Substitutions in a minibinder against a CYTH domain-containing protein

The starting design was an 83-residue minibinder, mostly helical, with an acidic stretch at its N-terminus. Its target was a CYTH domain-containing protein from the Patescibacteria group. All structures and outcomes here are predictions from a model, and none was checked by experiment.

Target sequence: MQTITRKFLVKSVPDLSNLSVTQYNRFYLYNANGVVVRVQSVGGKYELERKADKSELVRNEQKIEITKDEFEVLSKLTDKNILRDSYLISENAKMTLRVYHGKFEGLARAEVSFKSVEEAQNYKPLDWFENEVTNSPLAKDGELLNLSKEEFEELLNKF

Starting design: DDDDDDDDEDDDEDDDEDEELNRLFKFLLKLLRKPIKEVINASDSGGSDDDIEEYLEQIAELIKEFPRFLRALERLRRRRRRR

The binder's second helix laid F25 and L29 against target strands around I64, and I36, V39 and I40 against a target helix around V73, while its R33 paired with the target's E70. The third helix ran from the target's L77 past Y30 and R50 to D53. The acidic N-terminal loop met a basic target patch including R26, R98 and R109. Each step below changed the binder and was compared with the reference, the best design up to that point.

The first step made D to Q at position 6 and R to E at position 33. Of the two designs, the reference was the better predicted binder. D6 had only grazed the target's R59, but R33 had formed a salt bridge with the target's E70, where a glutamate would probably be repelled. The variant could not be placed reliably, so that explanation remained an inference.

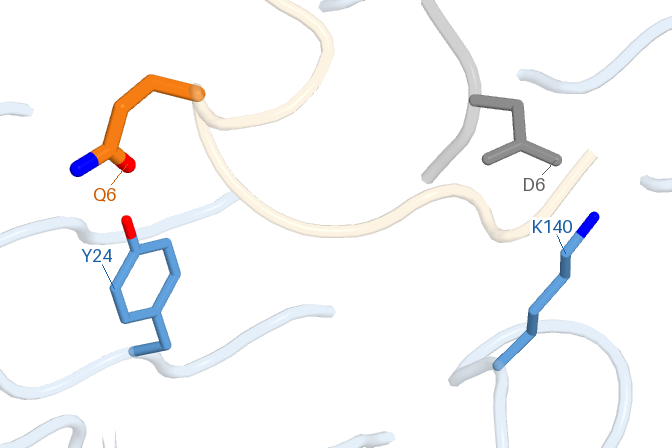
D to Q at position 6, with the variant laid onto the earlier pose near target Y24 and K140; the old side chain is gray, the new one orange and the target's residues blue. Dashes in these pictures mark polar contacts in a single prediction; the text counts only contacts that most of the models share.

Next came D to G at position 8 and A to R at position 60. All told, this variant was predicted to bind much more strongly, and it became the reference. The long arginine rested against the target's L77, which alanine had scarcely reached, plausibly covering more of that greasy side chain. Position 8 lost a faint contact with target R59, and the binder's D5 lost its salt bridge to target R26. Neither substitution could be credited alone.

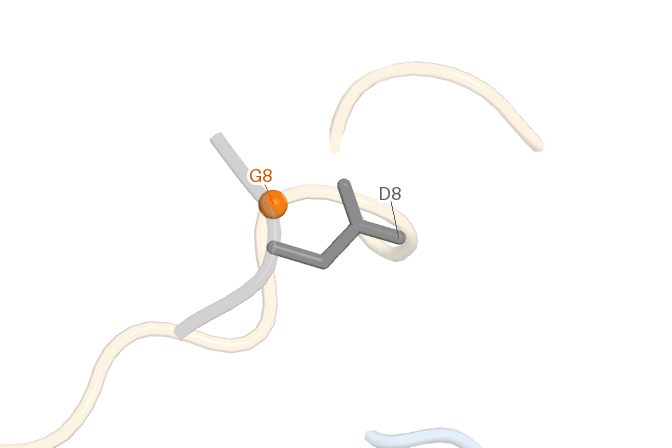
D to G at position 8, with the old binder laid onto the new pose and no target residue close enough to draw.

According to the model, D to E at position 3 with R to E at position 71 decreased binding. Position 3 touched the target only lightly before and after. E71 still lay against the target's V35 but lacked arginine's hydrogen bond to the backbone of target D53, a possible source of the loss.

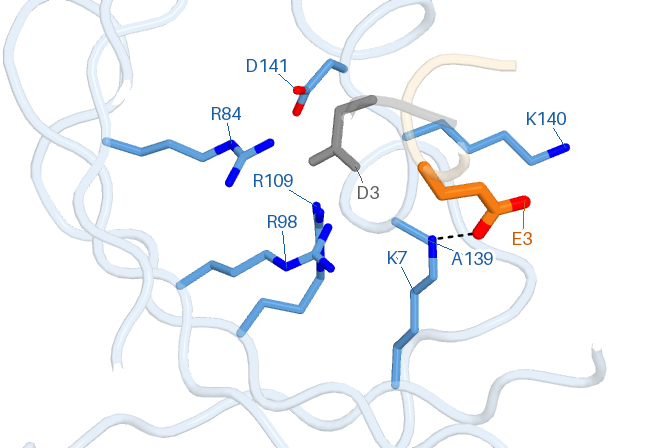
D to E at position 3, with target residues including K7, R84, R98 and R109.

For I to Y at position 40 and L to A at position 56, the computed verdict was strongly destabilizing for binding. I40 had sat against the target's D69 and V73, and L56 against its L77. No dependable pose emerged, but tyrosine may have crowded one spot on the target helix while alanine left another uncovered.

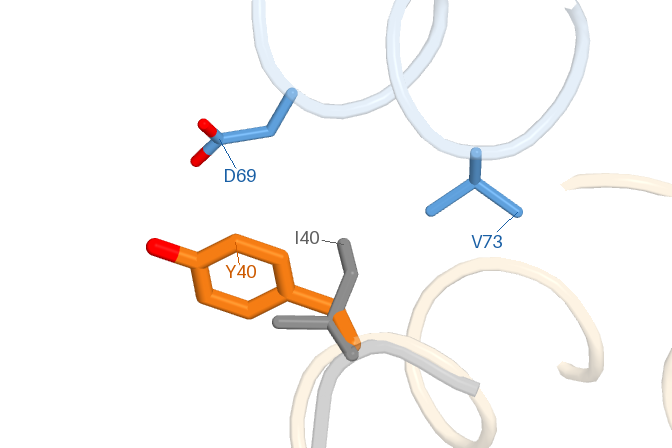
I to Y at position 40, beside target D69 and V73.

Then there was D to G at position 11 with R to A at position 78. The pair helped predicted binding and was carried forward. Position 11 had no lasting contact in either form. R78 had pressed against the target's K54, so removing it may have relieved repulsion between positive charges. The binder also moved, and its R71 gained a hydrogen bond to the backbone of target N33.

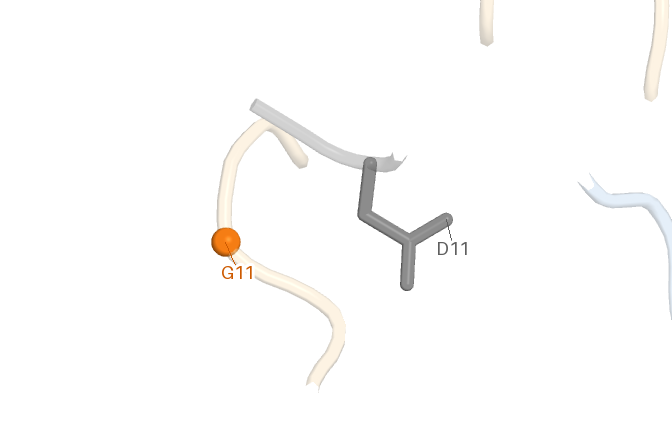
D to G at position 11, with the old binder laid onto the new pose and no target residue within drawing range.

Relative to the reference, I to V at position 36 with L to H at position 70 was predicted to be highly detrimental. I36 had nestled among the target's E70, V73 and L74, and L70 had leaned on its R50. Shortening the first and making the second polar could each have weakened the packing, though the model found no trustworthy arrangement in which to check.

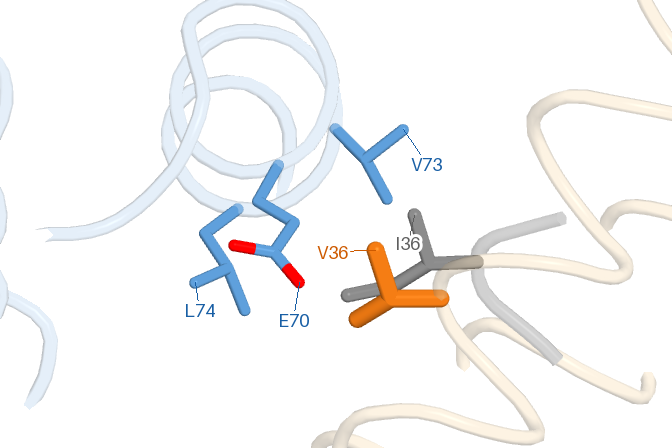
I to V at position 36, among target E70, V73 and L74.

The next step combined D to G at position 6 and R to A at position 71. The reference was by far the better predicted binder. D6 had by then formed salt bridges with the target's R84 and R98, and these passed to the binder's D5 as the complex rearranged. Alanine could not replace R71's hydrogen bonds to the target backbone at N33 and D53, and it only brushed target V35 and R50.

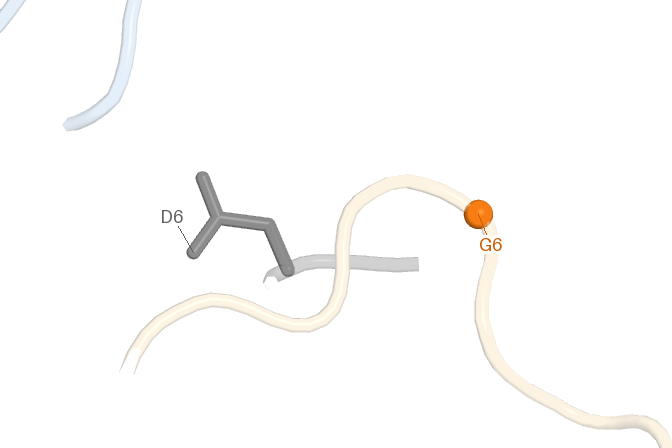
D to G at position 6, with the old binder laid onto the new pose and no target residue near enough to show.

Overall, the variant with E to D at position 17 and R to L at position 71 was expected to bind much more weakly. The shorter acid lost the salt bridge to the target's K54, and leucine kept none of arginine's contacts as the binder shifted. Both losses could have contributed.

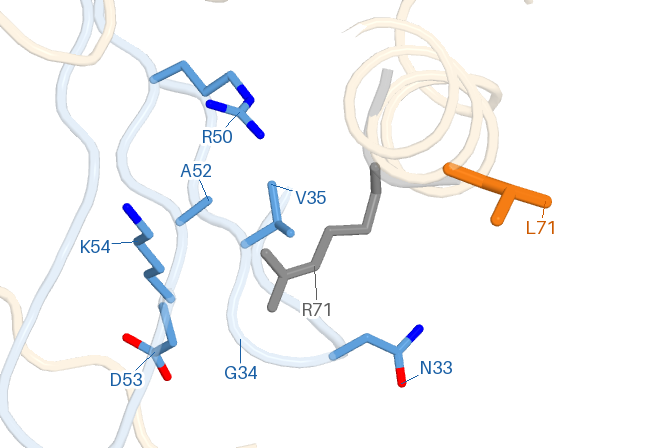
R to L at position 71, with target residues including N33, V35 and D53.

In the model, D to H at position 18 and N to T at position 22 left binding about the same. Both original residues had only skimmed the target strand from N60 to Q62. Histidine added a hydrogen bond to the backbone of target E61, but the binder moved and its D6 lost the salt bridges to target R84 and R98, perhaps cancelling any gain. The reference stayed.

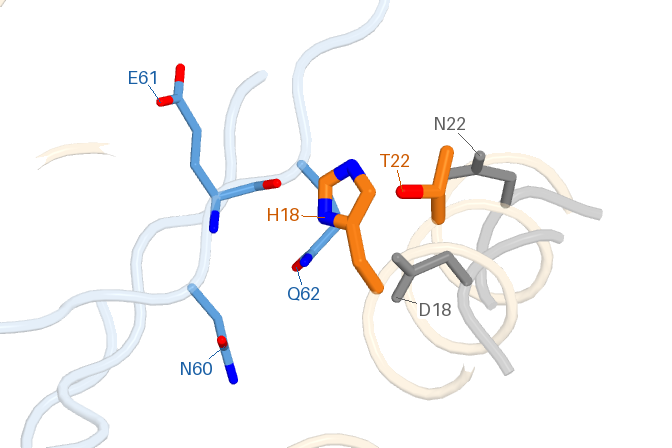
D to H at position 18 and N to T at position 22, beside target N60, E61 and Q62.

D to N at position 10 with P to A at position 67 was judged stabilizing for predicted binding, and the variant became the reference. Position 10 stayed clear of the target. A67 kept proline's contact with target Y30 but lost the one with V37. Alanine generally suits a helix better than proline, which may have helped the binder settle into its altered position. There its D3 hydrogen-bonded through the backbone with target R26, and its D4 paired with target R109.

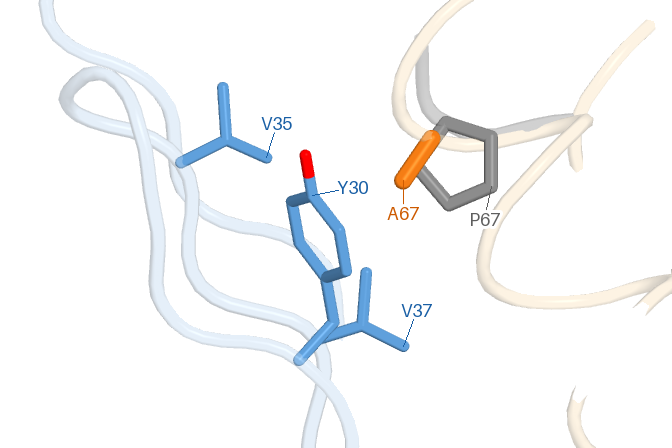
P to A at position 67, near target Y30, V35 and V37.

Consider next V to M at position 39 and L to E at position 70, which badly hurt predicted binding. V39 had touched the target's V73, and L70 its R50. An acid beside an arginine might look attractive, but leucine may have been fitting against the nonpolar stem of that side chain. Methionine could also have been too long. The variant's placement was too uncertain to tell.

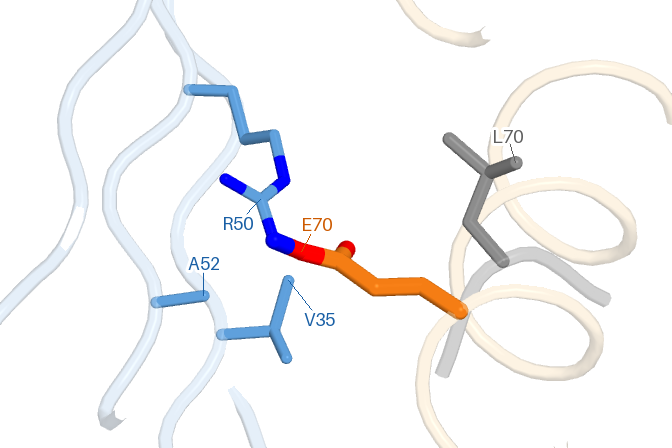
L to E at position 70, near target V35, R50 and A52.

S to E at position 43 with R to E at position 71 was likely neutral for binding, by the model's estimate, and was not kept. E43 formed a salt bridge with the target's K76, which serine had hardly reached. E71 again held the contact with target V35 without the backbone hydrogen bonds. The new bridge may have offset that loss, or glutamate may have been fairly well tolerated at 71.

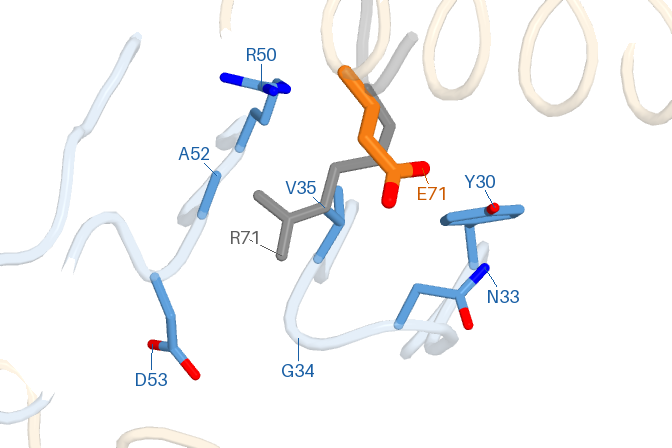
R to E at position 71, with target residues including N33, V35, R50 and D53.

After E to D at positions 9 and 65, neither the variant nor the reference was the better predicted binder. Both swaps preserved charge at positions with no stable hold on the target. The binder's D3 and D4 lost their links to target R26 and R109 at no apparent cost, suggesting that those links were dispensable.

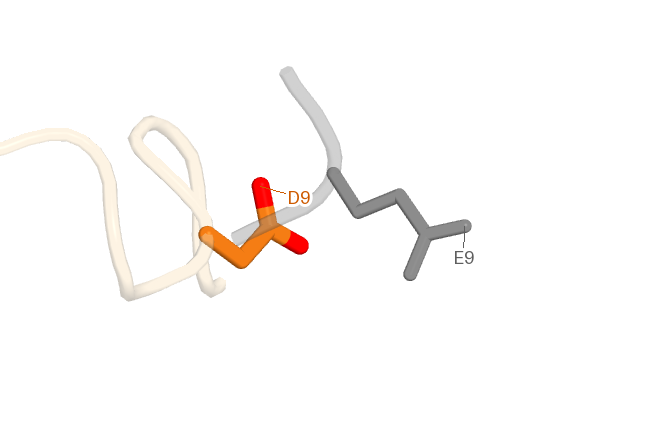
E to D at position 9, with the old binder laid onto the new pose and no target residue close enough to draw.

On balance, D to E at position 5 with E to K at position 74 gave much weaker predicted binding. E74 had formed a salt bridge with the target's R50 and a hydrogen bond with its N60. Lysine lost both, reaching the backbone of target D53 instead as the binder moved. Position 5 went from sitting near the target's acidic E111 to grazing its R26 and R98, so the charge reversal at 74 seemed the likelier cause.

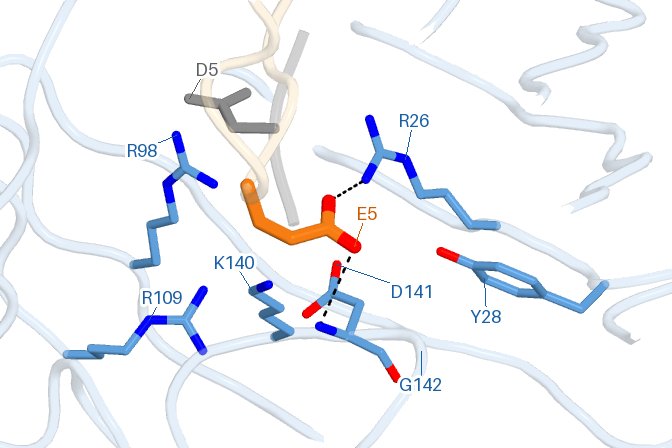
D to E at position 5, with target residues including R26, R98 and R109.

The model found binding essentially unaffected by D to Q at position 4 and R to H at position 60, so the reference stood. Glutamine gave up salt bridges to the target's K7, R98 and R109, but also escaped the like charge of its E111. Histidine still lay against target L77, with its hydrogen bond moving from that residue's backbone to that of target L29. The loop's salt bridges again looked less important than their appearance suggested.

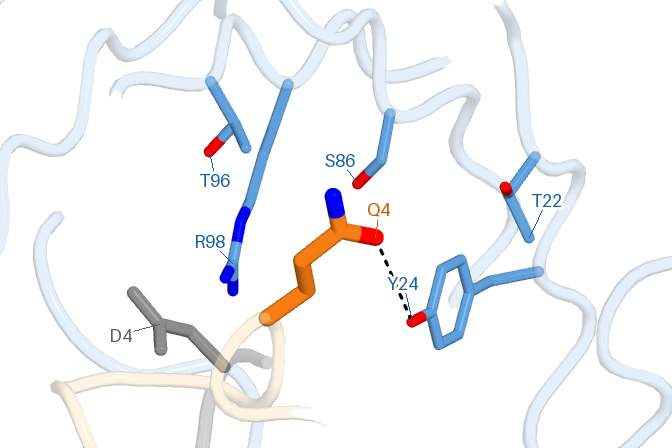
D to Q at position 4, with the old binder laid onto the new pose near target residues including Y24 and R98.

For D to T at position 14 and R to V at position 71, the prediction was a large destabilization of binding. Neither residue at 14 held on to the target. Valine still touched target V35 but could not hydrogen-bond to the N33 and D53 backbone. Since glutamate had also lost those bonds and fared better, valine's short reach or poor fit in a helix may have mattered too.

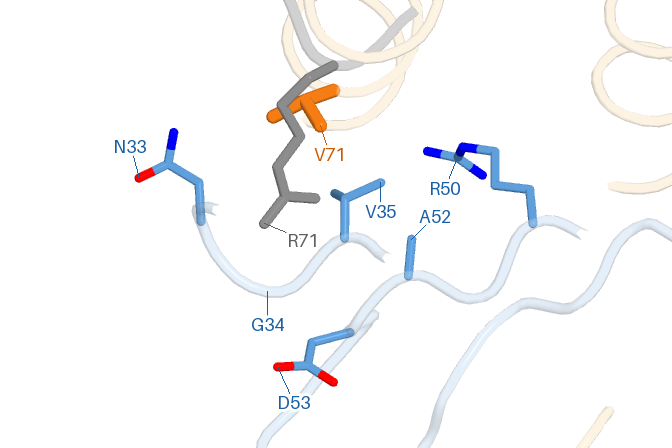
R to V at position 71, with target residues including N33, V35 and D53.

Another step paired F to A at position 25 with R to N at position 71, and it sharply hurt predicted binding. The phenylalanine ring had spread across the target's L48, E49, R50, Q62 and I64, whereas alanine reached only Q62, presumably leaving a gap. Asparagine kept only the contact with target V35. The binder shifted, and its L29 came away from target I66.

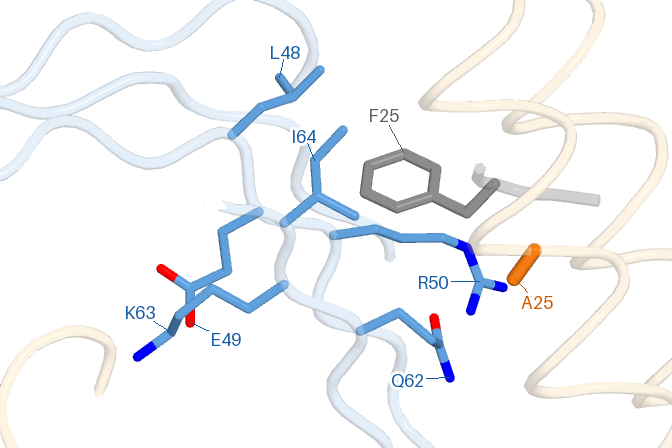
F to A at position 25, with target residues including L48, R50, Q62 and I64.

I to L at position 59 with L to Y at position 70 was expected to be very detrimental relative to the reference. The new side chains still met the target's L77 and R50, respectively, so the contacts did not explain the drop. The binder did move, perhaps to accommodate the bulkier tyrosine.

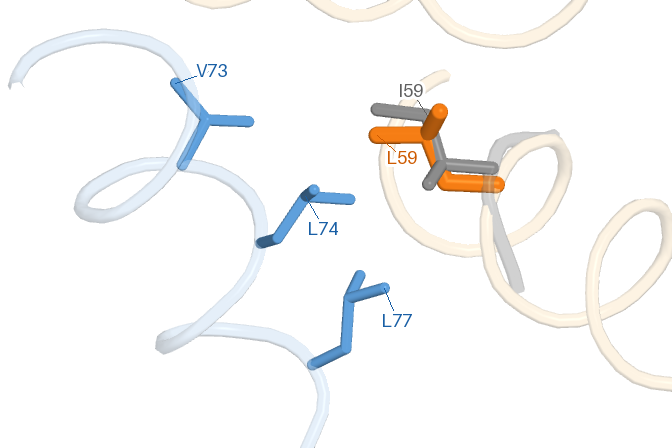
I to L at position 59, beside target V73, L74 and L77.

The best design overall carried G8, N10, G11, R60, A67 and A78. It was predicted to bind far better than the start, with a confidently modelled interface.

Final design: DDDDDDDGENGDEDDDEDEELNRLFKFLLKLLRKPIKEVINASDSGGSDDDIEEYLEQIRELIKEFARFLRALERLRARRRRR

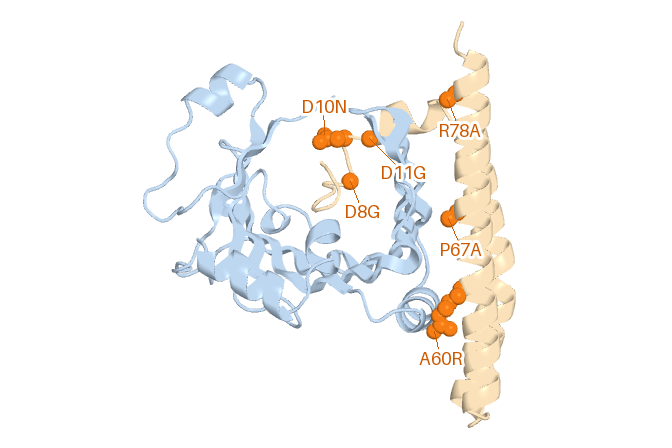
The whole final complex, with the target pale blue, the binder pale orange and the side chains that differ from the start as orange spheres.

For this target, the predictions favored a closely fitted nonpolar surface on the binder's second and third helices. That meant a large ring at 25 over the target's L48 and I64, with L29 alongside, and aliphatic residues at 36, 39, 40, 56 and 59 along the target helix bearing V73 and L77. Every variant that replaced leucine at 70, beside target R50, fared much worse. Substitutions always came in pairs, so these preferences are inferences.

Around that surface, the predictions favored R33 opposite target E70, E74 opposite target R50, and arginine at 71 reaching the target's N33 and D53 backbone, though glutamate there broke even in one pairing. They also favored arginine or histidine at 60 against target L77, and alanine at 67 and 78. The acidic loop's contacts were changeable and looked less essential. The changes to avoid were resizing the packed nonpolar side chains, reversing the charge at 33 or 74, putting a shorter uncharged residue at 71, and placing a positive charge beside the target's K54.